Student: The target is a GYD domain-containing protein from Actinomycetes.

Target sequence: MYISIVLWNLKDSEATVESLREYLRDYAVDAFSTLKGMRMKTWFADSEKGYWGAVYLWDGVNMENPLSVSRAIELIGYPPTTTSVFAVEAIAEGVSVIESFAGVGRAFEEASATDPVGESA

Starting nanobody: EVQLVESGGGLVQPGGSLRLSCAASGFTISDYHMSWVRQAPGKGLEWIGRISDEGKAYYNPSLKSLVTISRDNSKNTLYLQMNSLRAEDTATYYCARMDLFAGGLAYWGQGTTVTVSS

A model of the two together, with the target as the first chain:
């Protein structure tokens, strides 16, 4: 198994962490949910610093190319600023109170909801 | 053993056209997504577009009307057609093979320089 990490610095893009939430909600989560050979993909961001990226967990065999599904490069206007690939040494499956990851993440919060990082104290 | 060699750069007048070539060796270009990128003097890299392993092209929205990416699989060669060239298109142009796992640019050519000047 392998982990891939992709990271964009959005500094030179018209895309923002906020505008990319529409892409995640309306397209990417569903599109990647059927990608063969990918166990899980987690998108992450820092809105204040303008970083956006993802972690893939790969089987290492029978993999579909994620570039056939992804539209992030076209939306941002350039490929990832940083990419890394690592062999998986071990995985721990913890005990979580979250029953399903469907609809989890800031891309699925209502527009009227306050951003926990950027909200007033 | 993986090599990418860009060619076709040079001096062109504003409003002119130019076709750049990227000869690949050590791999089959139709097995990978391939990109064109450029770097203007004193600036960062700008992504121009990519061609998928199935032959479909995708472009940087700011350049979409100015460029066309194509390939000839029998020659193992990638092309960039540029039209209506402007002074701001002056740059070194690179082709790159994209990483299958993460979509980054894994292997690069040495580049070919395009200068747009009267």
């Amino acid at each position: 198994m392998y982990i891939s990490i992709v990271l964009w610095n959005l500094k030179d893009s018209e895309a923002t962490v906020e505008s990319l939430r529409e892409y995640l909600r309306d397209y990417a989560v569903d599109a990647f949910s059927t990608l063969k050979g990918m166990r899980m993909k987690t998108w992450f961001a820092d809105s204040e610093k303008g970083y956006w990226g993802a972690v893939y967990l790969w089987d290492g065999v029978n993999m579909e190319n994620p570039l056939s599904v992804s539209r992030a490069i076209e939306l941002i206007g350039y490929p990832p600023t940083t990419t890394s690939v690592f062999a998986v040494e071990a995985i721990a499956e913890g005990v979580s109170v979250i029953e399903s990851f469907a609809g989890v993440g800031r891309a699925f919060e209502e527009a009227s909801a306050t951003d926990p990082v950027g909200e007033s104290a | 053993e993986v090599q990418l060699v860009e060619s076709g750069g040079g001096l062109v007048q504003p409003g002119g056209s130019l076709r750049l070539s990227c000869a690949a060796s050590g791999f089959t270009i139709s097995d990978y997504h391939m990109s064109w990128v450029r770097q203007a003097p004193g600036k960062g890299l700008e992504w121009i577009g990519r061609i998928s392993d199935e032959g479909k092209a995708y472009y940087n929205p700011s350049l979409k009307s100015l460029v066309t990416i194509s390939r000839d699989n029998s020659k193992n060669t990638l092309y960039l057609q540029m039209n209506s060239l402007r002074a701001e298109d002056t740059a070194t142009y690179y082709c790159a093979r994209m990483d299958l796992f993460a979509g980054g640019l894994a292997y690069w050519g040495q580049g070919t320089t395009v200068t747009v000047s009267s």

Nothing here is measured; all structures and effects on binding are a model's predictions.

In the first round, is F to T at binder position 101, numbering sequentially, an edit I'd regret ordering?

Tutor: Probably; predicted binding gets worse. In CDR3, F101 rests against target W58 and M63. The variant can't be placed confidently, but threonine is plausibly too small and polar for that hydrophobic patch.

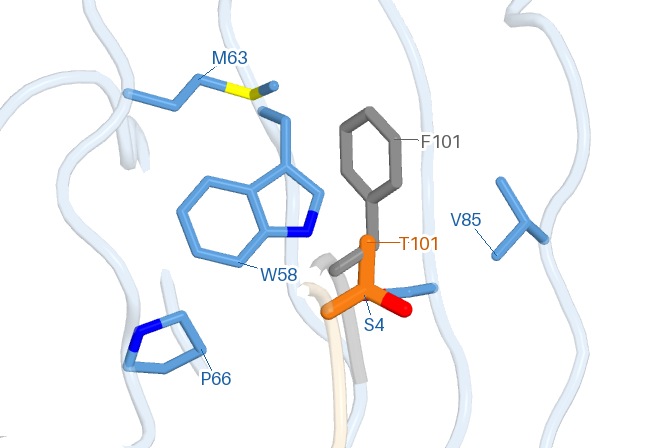
F to T at position 101, old side chain gray and new orange, with target S4, W58, M63, P66 and V85 in blue. Dashes in these pictures mark polar contacts in a single prediction; the text counts only contacts that most of the models share.

Student: Is M to T at position 98 going to make binding worse?

Tutor: Yes, it is predicted to. This CDR3 methionine meets target L67. The new arrangement is uncertain; a shorter threonine may not reach the leucine.

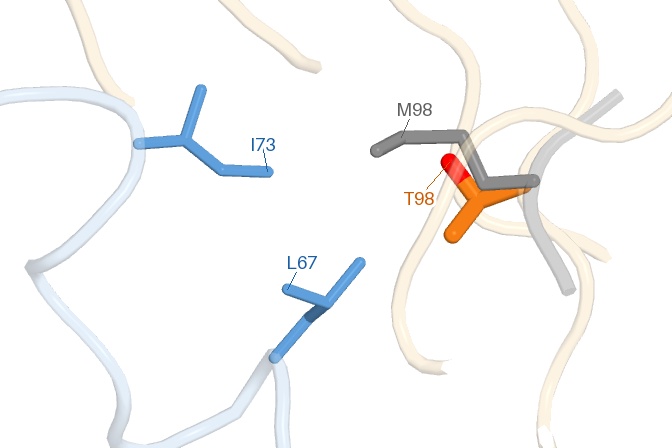
M to T at position 98, with target L67 and I73.

Student: Should I prioritize Y to H at position 58 with L to M at position 105?

Tutor: No, computed binding falls. Binder Y58 in CDR2 lies against target E74, and L105 in CDR3 against target P79. With paired edits and no reliable structure, neither can be singled out.

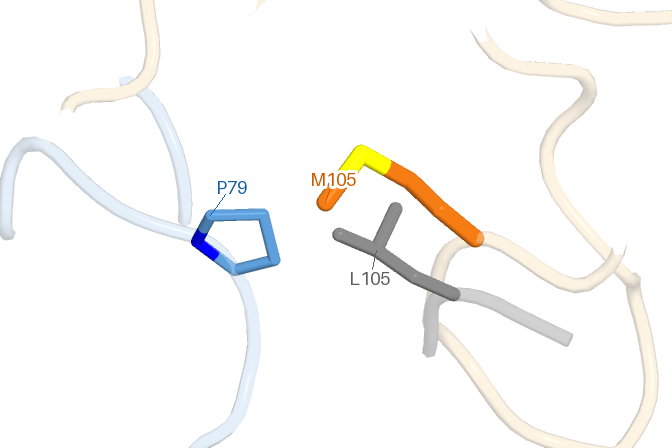
L to M at position 105, with target P79.

Student: What's the effect of H to Q at position 33?

Tutor: Negative, the model says. H33 in CDR1 also touches target L67. Glutamine's placement is unresolved, but it may cover leucine less well than a flat ring.

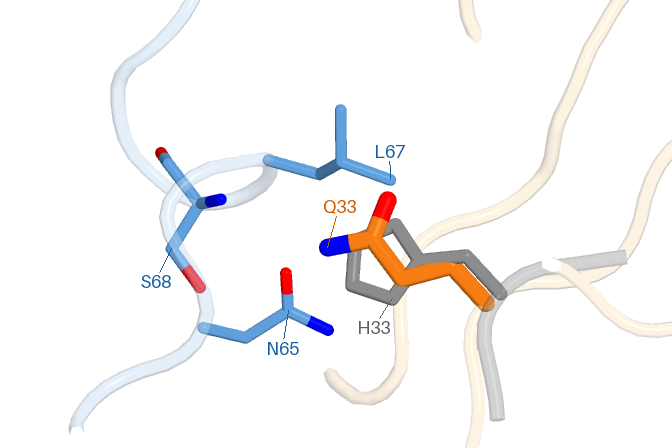
H to Q at position 33, with target N65, L67 and S68.

Student: Does binding survive Y to K at position 58 and L to F at position 105 intact?

Tutor: No, predicted binding weakens, and the start remains the running best. Lysine could in principle pair with target E74, and phenylalanine cover target P79, but no dependable structure supports either idea.

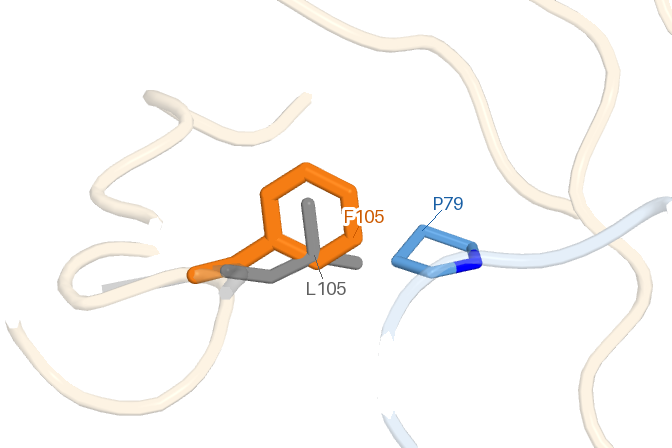
L to F at position 105, laid onto the earlier design's pose, with target P79.

Student: Would I regret ordering L to W at position 100, A to T at position 102 and G to E at position 103?

Tutor: No, predicted binding improves greatly, making this the running best. In CDR3, L100 only grazes target N65 and P66, whereas W100 spreads across M63 through P66. Binder T102 keeps alanine's contact with target T83. G103 hardly engages, while E103 hydrogen-bonds to target Y56 and lies against it, P66, L67 and P80. The larger side chains probably fill unused space, though the credit belongs to the set.

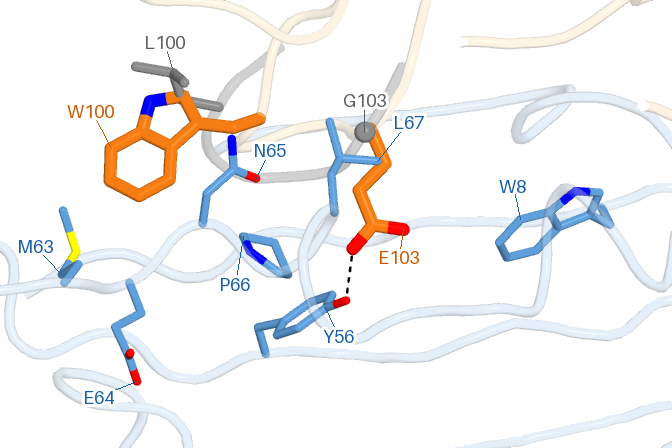
G to E at position 103 and L to W at position 100, with target W8, Y56 and M63 through L67.

Student: With those carried forward, is W to N at position 100 going to bind worse?

Tutor: Yes, worse in the prediction. Asparagine hydrogen-bonds to target N65 but gives up M63, E64 and P66. Binder E103 gains a salt bridge to target K41 and a hydrogen bond to S70, apparently too little to offset the lost packing.

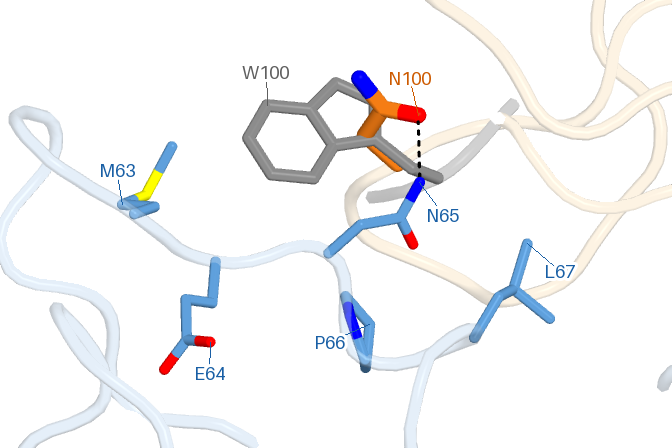
W to N at position 100, with target M63 through L67.

Student: Should I prioritize R to L at position 50 with E to D at position 103?

Tutor: No, expected binding falls sharply, with no trustworthy placement. R50 in CDR2 forms a salt bridge with target E74 and hydrogen-bonds to the backbone of L67 and S70. Leucine's side chain can do neither, and aspartate may fall short of target Y56.

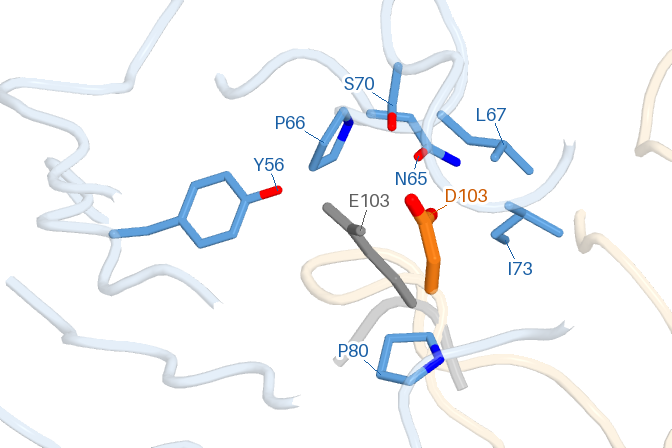
E to D at position 103, with target Y56, P66, L67 and P80.

Student: What's the effect of Y to H at position 58, F to L at position 101 and E to R at position 103?

Tutor: Strongly negative, as modelled. In the running best, these residues hydrogen-bond to target R71, S4 and Y56 respectively, F101 through its backbone. The new contacts are unknown; the charge reversal, the smaller side chains or both could be responsible.

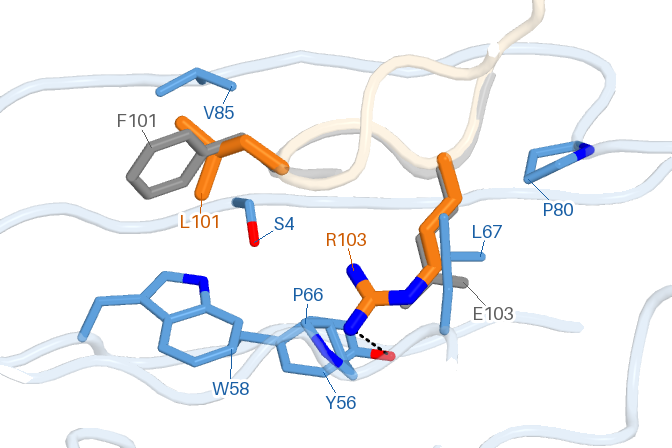
E to R at position 103 and F to L at position 101, with target S4, Y56, W58 and P80.

Student: Does binding survive R to G at position 50 and E to Y at position 103?

Tutor: No, it is predicted to weaken greatly. The geometry is uncertain, but glycine cannot replace the salt bridge to target E74, and tyrosine might crowd the space beside target Y56.

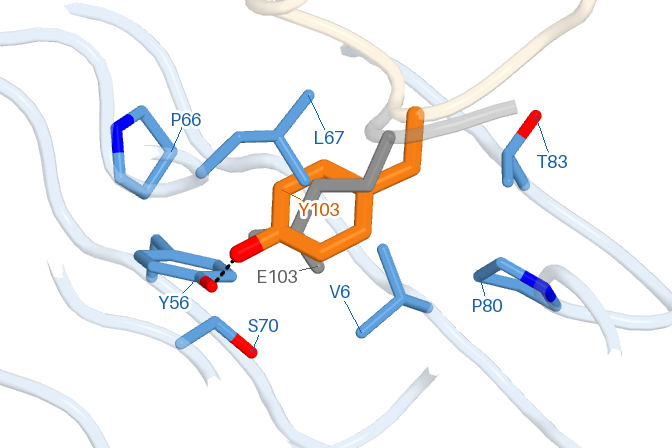
E to Y at position 103, with target Y56, P66, L67 and P80.

Student: Would I regret ordering R to H at position 50 with W to K at position 100?

Tutor: Probably; computed binding gets much worse. H50 makes no lasting contact in place of arginine's polar network, and K100 merely brushes target N65 and P66. Binder Y58 also stops packing against target R71 and E74. Gains elsewhere seem unable to compensate.

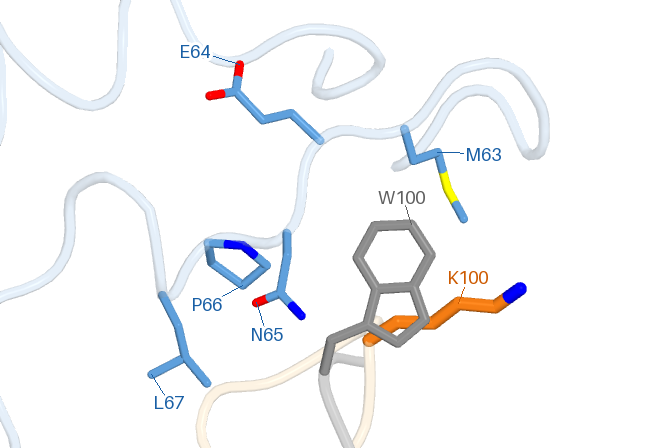
W to K at position 100, with target M63 through L67.

Student: Is W to S at position 100 going to bind worse?

Tutor: Yes, according to the model. Serine only skims target N65 and P66, where tryptophan covers M63 through P66. As with asparagine, this suggests that the stretch rewards a broad side chain.

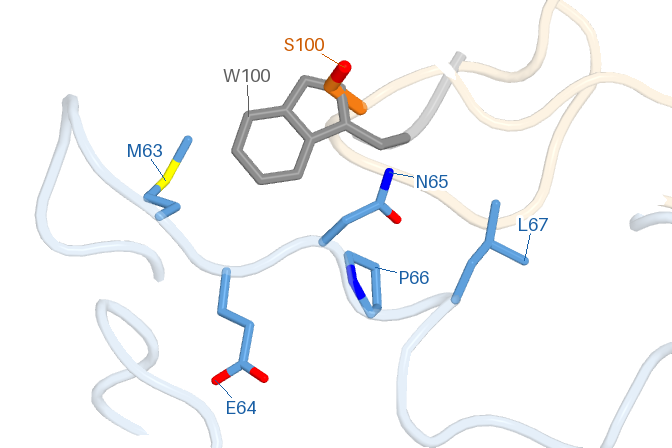
W to S at position 100, with target M63 through L67.

Student: Should I prioritize F to S at position 101?

Tutor: No, predicted binding drops steeply. The backbone hydrogen bond to target S4 persists, but contact with target W58 and M63 disappears. That points to the side chain's hydrophobic bulk, consistent with the threonine result.

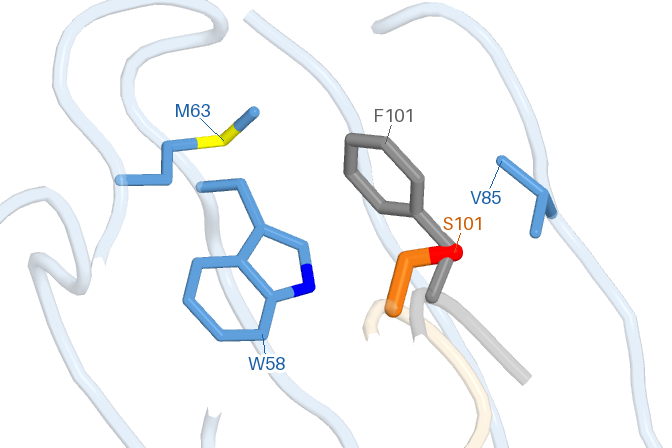
F to S at position 101, with target W58, M63 and V85.

Student: What's the effect of R to G at position 50, Y to F at position 59 and E to V at position 103?

Tutor: Strongly negative in the prediction, with no settled structure. Binder Y59 in CDR2 scarcely reaches target E74, so losing the polar bonds of R50 and E103 is the likelier cause.

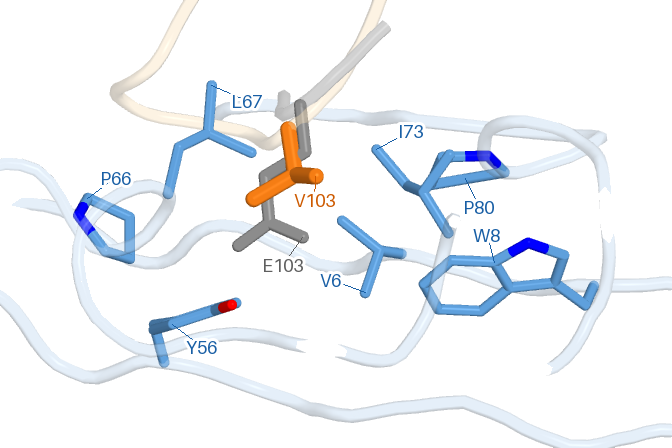
E to V at position 103, with target Y56, P66, L67 and P80.

Student: Does binding survive Y to D at position 58 and W to L at position 100?

Tutor: No, modelled binding is far weaker. The variant's contacts are unresolved, but aspartate may repel target E74, which the tyrosine leans on, and leucine probably covers less of target M63 through P66.

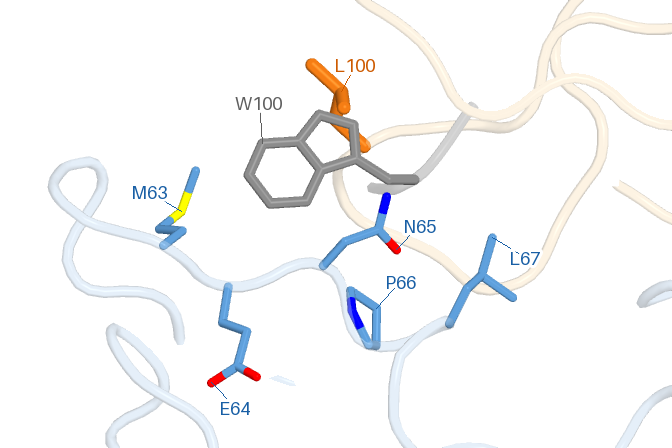
W to L at position 100, with target M63 through L67.

Student: Is I to F at position 29 something I'd regret ordering?

Tutor: No, predicted binding improves, and this becomes the running best. Neither residue at this CDR1 position steadily touches the target, and binder W100 even loses packing against target M63 and P66. The contacts don't explain the gain.

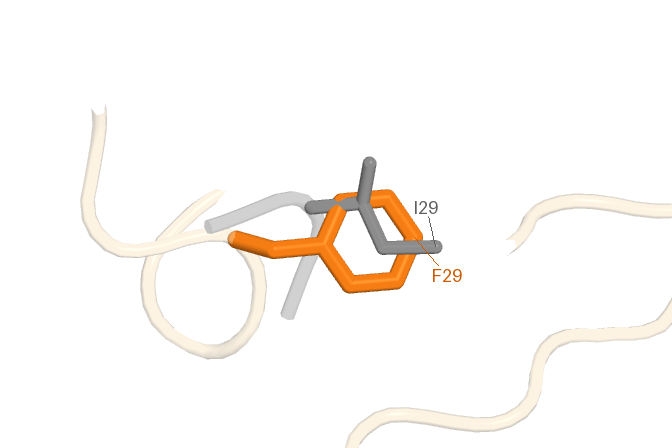
I to F at position 29, with no target residue close enough to draw.

Student: Keeping F29, will F to M at position 101 with A to D at position 106 bind worse?

Tutor: No, better by prediction, so both join the running best. M101 retains target W58 and the backbone bond to S4, trading M63 for Y2 and V85. Its flexible hydrophobic chain may suit those strands. Position 106 in CDR3 has no steady contact before or after, but its contribution can't be excluded.

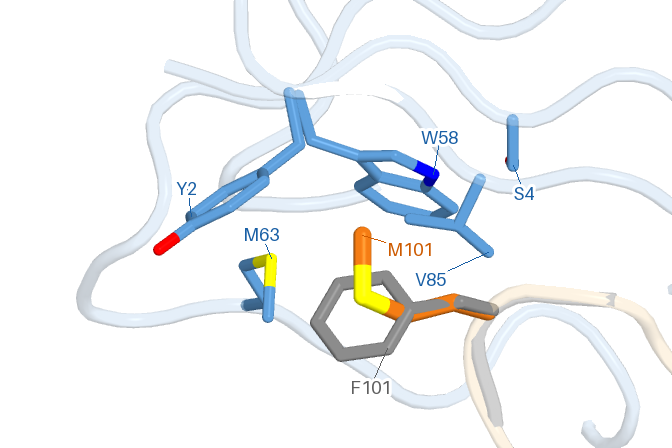
F to M at position 101, with target Y2, S4, W58, M63 and V85.

Student: Should I prioritize D to Q at position 31, Y to R at position 58 and Y to K at position 59?

Tutor: No, expected binding falls. Binder positions 31 and 59 stay marginal, near target N65 and E74 respectively. R58 still touches target E74 but replaces tyrosine's hydrogen bond to target R71 with a nearby like charge, a plausible penalty.

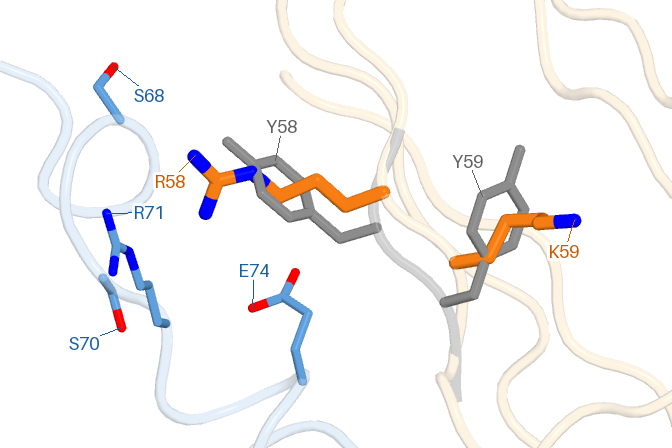
Y to R at position 58 and Y to K at position 59, with target S68, S70, R71 and E74.

Student: What's the effect of R to M at position 50?

Tutor: Strongly negative, as computed. Methionine can't be placed reliably, and it lacks arginine's means of bonding to target E74 and the L67 and S70 backbone. This lone edit suggests those bonds outweigh any repulsion between arginine and target R71.

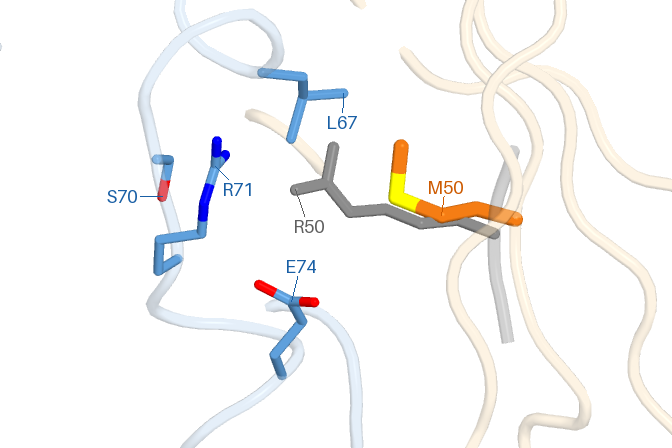
R to M at position 50, with target L67, S70, R71 and E74.

Student: Which design ranks best overall?

Tutor: The one carrying F29, W100, M101, T102, E103 and D106. It ranks far above the start, with a confidently predicted interface.

Its sequence: EVQLVESGGGLVQPGGSLRLSCAASGFTFSDYHMSWVRQAPGKGLEWIGRISDEGKAYYNPSLKSLVTISRDNSKNTLYLQMNSLRAEDTATYYCARMDWMTEGLDYWGQGTTVTVSS

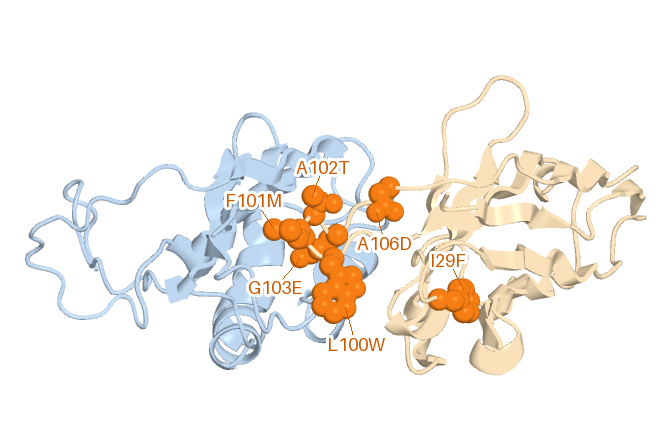
The final complex, target pale blue and binder pale orange, with side chains that differ from the start as orange spheres.

Student: So what does this target want from a binder?

Tutor: The predictions favor arginine at 50 for target E74 and the nearby backbone, broad tryptophan at 100 over target N65, and a sizeable hydrophobic residue, methionine or phenylalanine, at 101 against target W58. They also favor keeping binder H33 and M98 on target L67, and F29 for unclear reasons.

Binder E103 beside target Y56, Y58 beside target R71, T102 on target T83 and L105 on target P79 look useful, though they only ever change alongside other edits. Framework W47 and N60, never edited, complete the interface around target G77.

The predictions argue against replacing R50, against small polar residues at 100 or 101 and, less certainly, against either charge at binder position 58.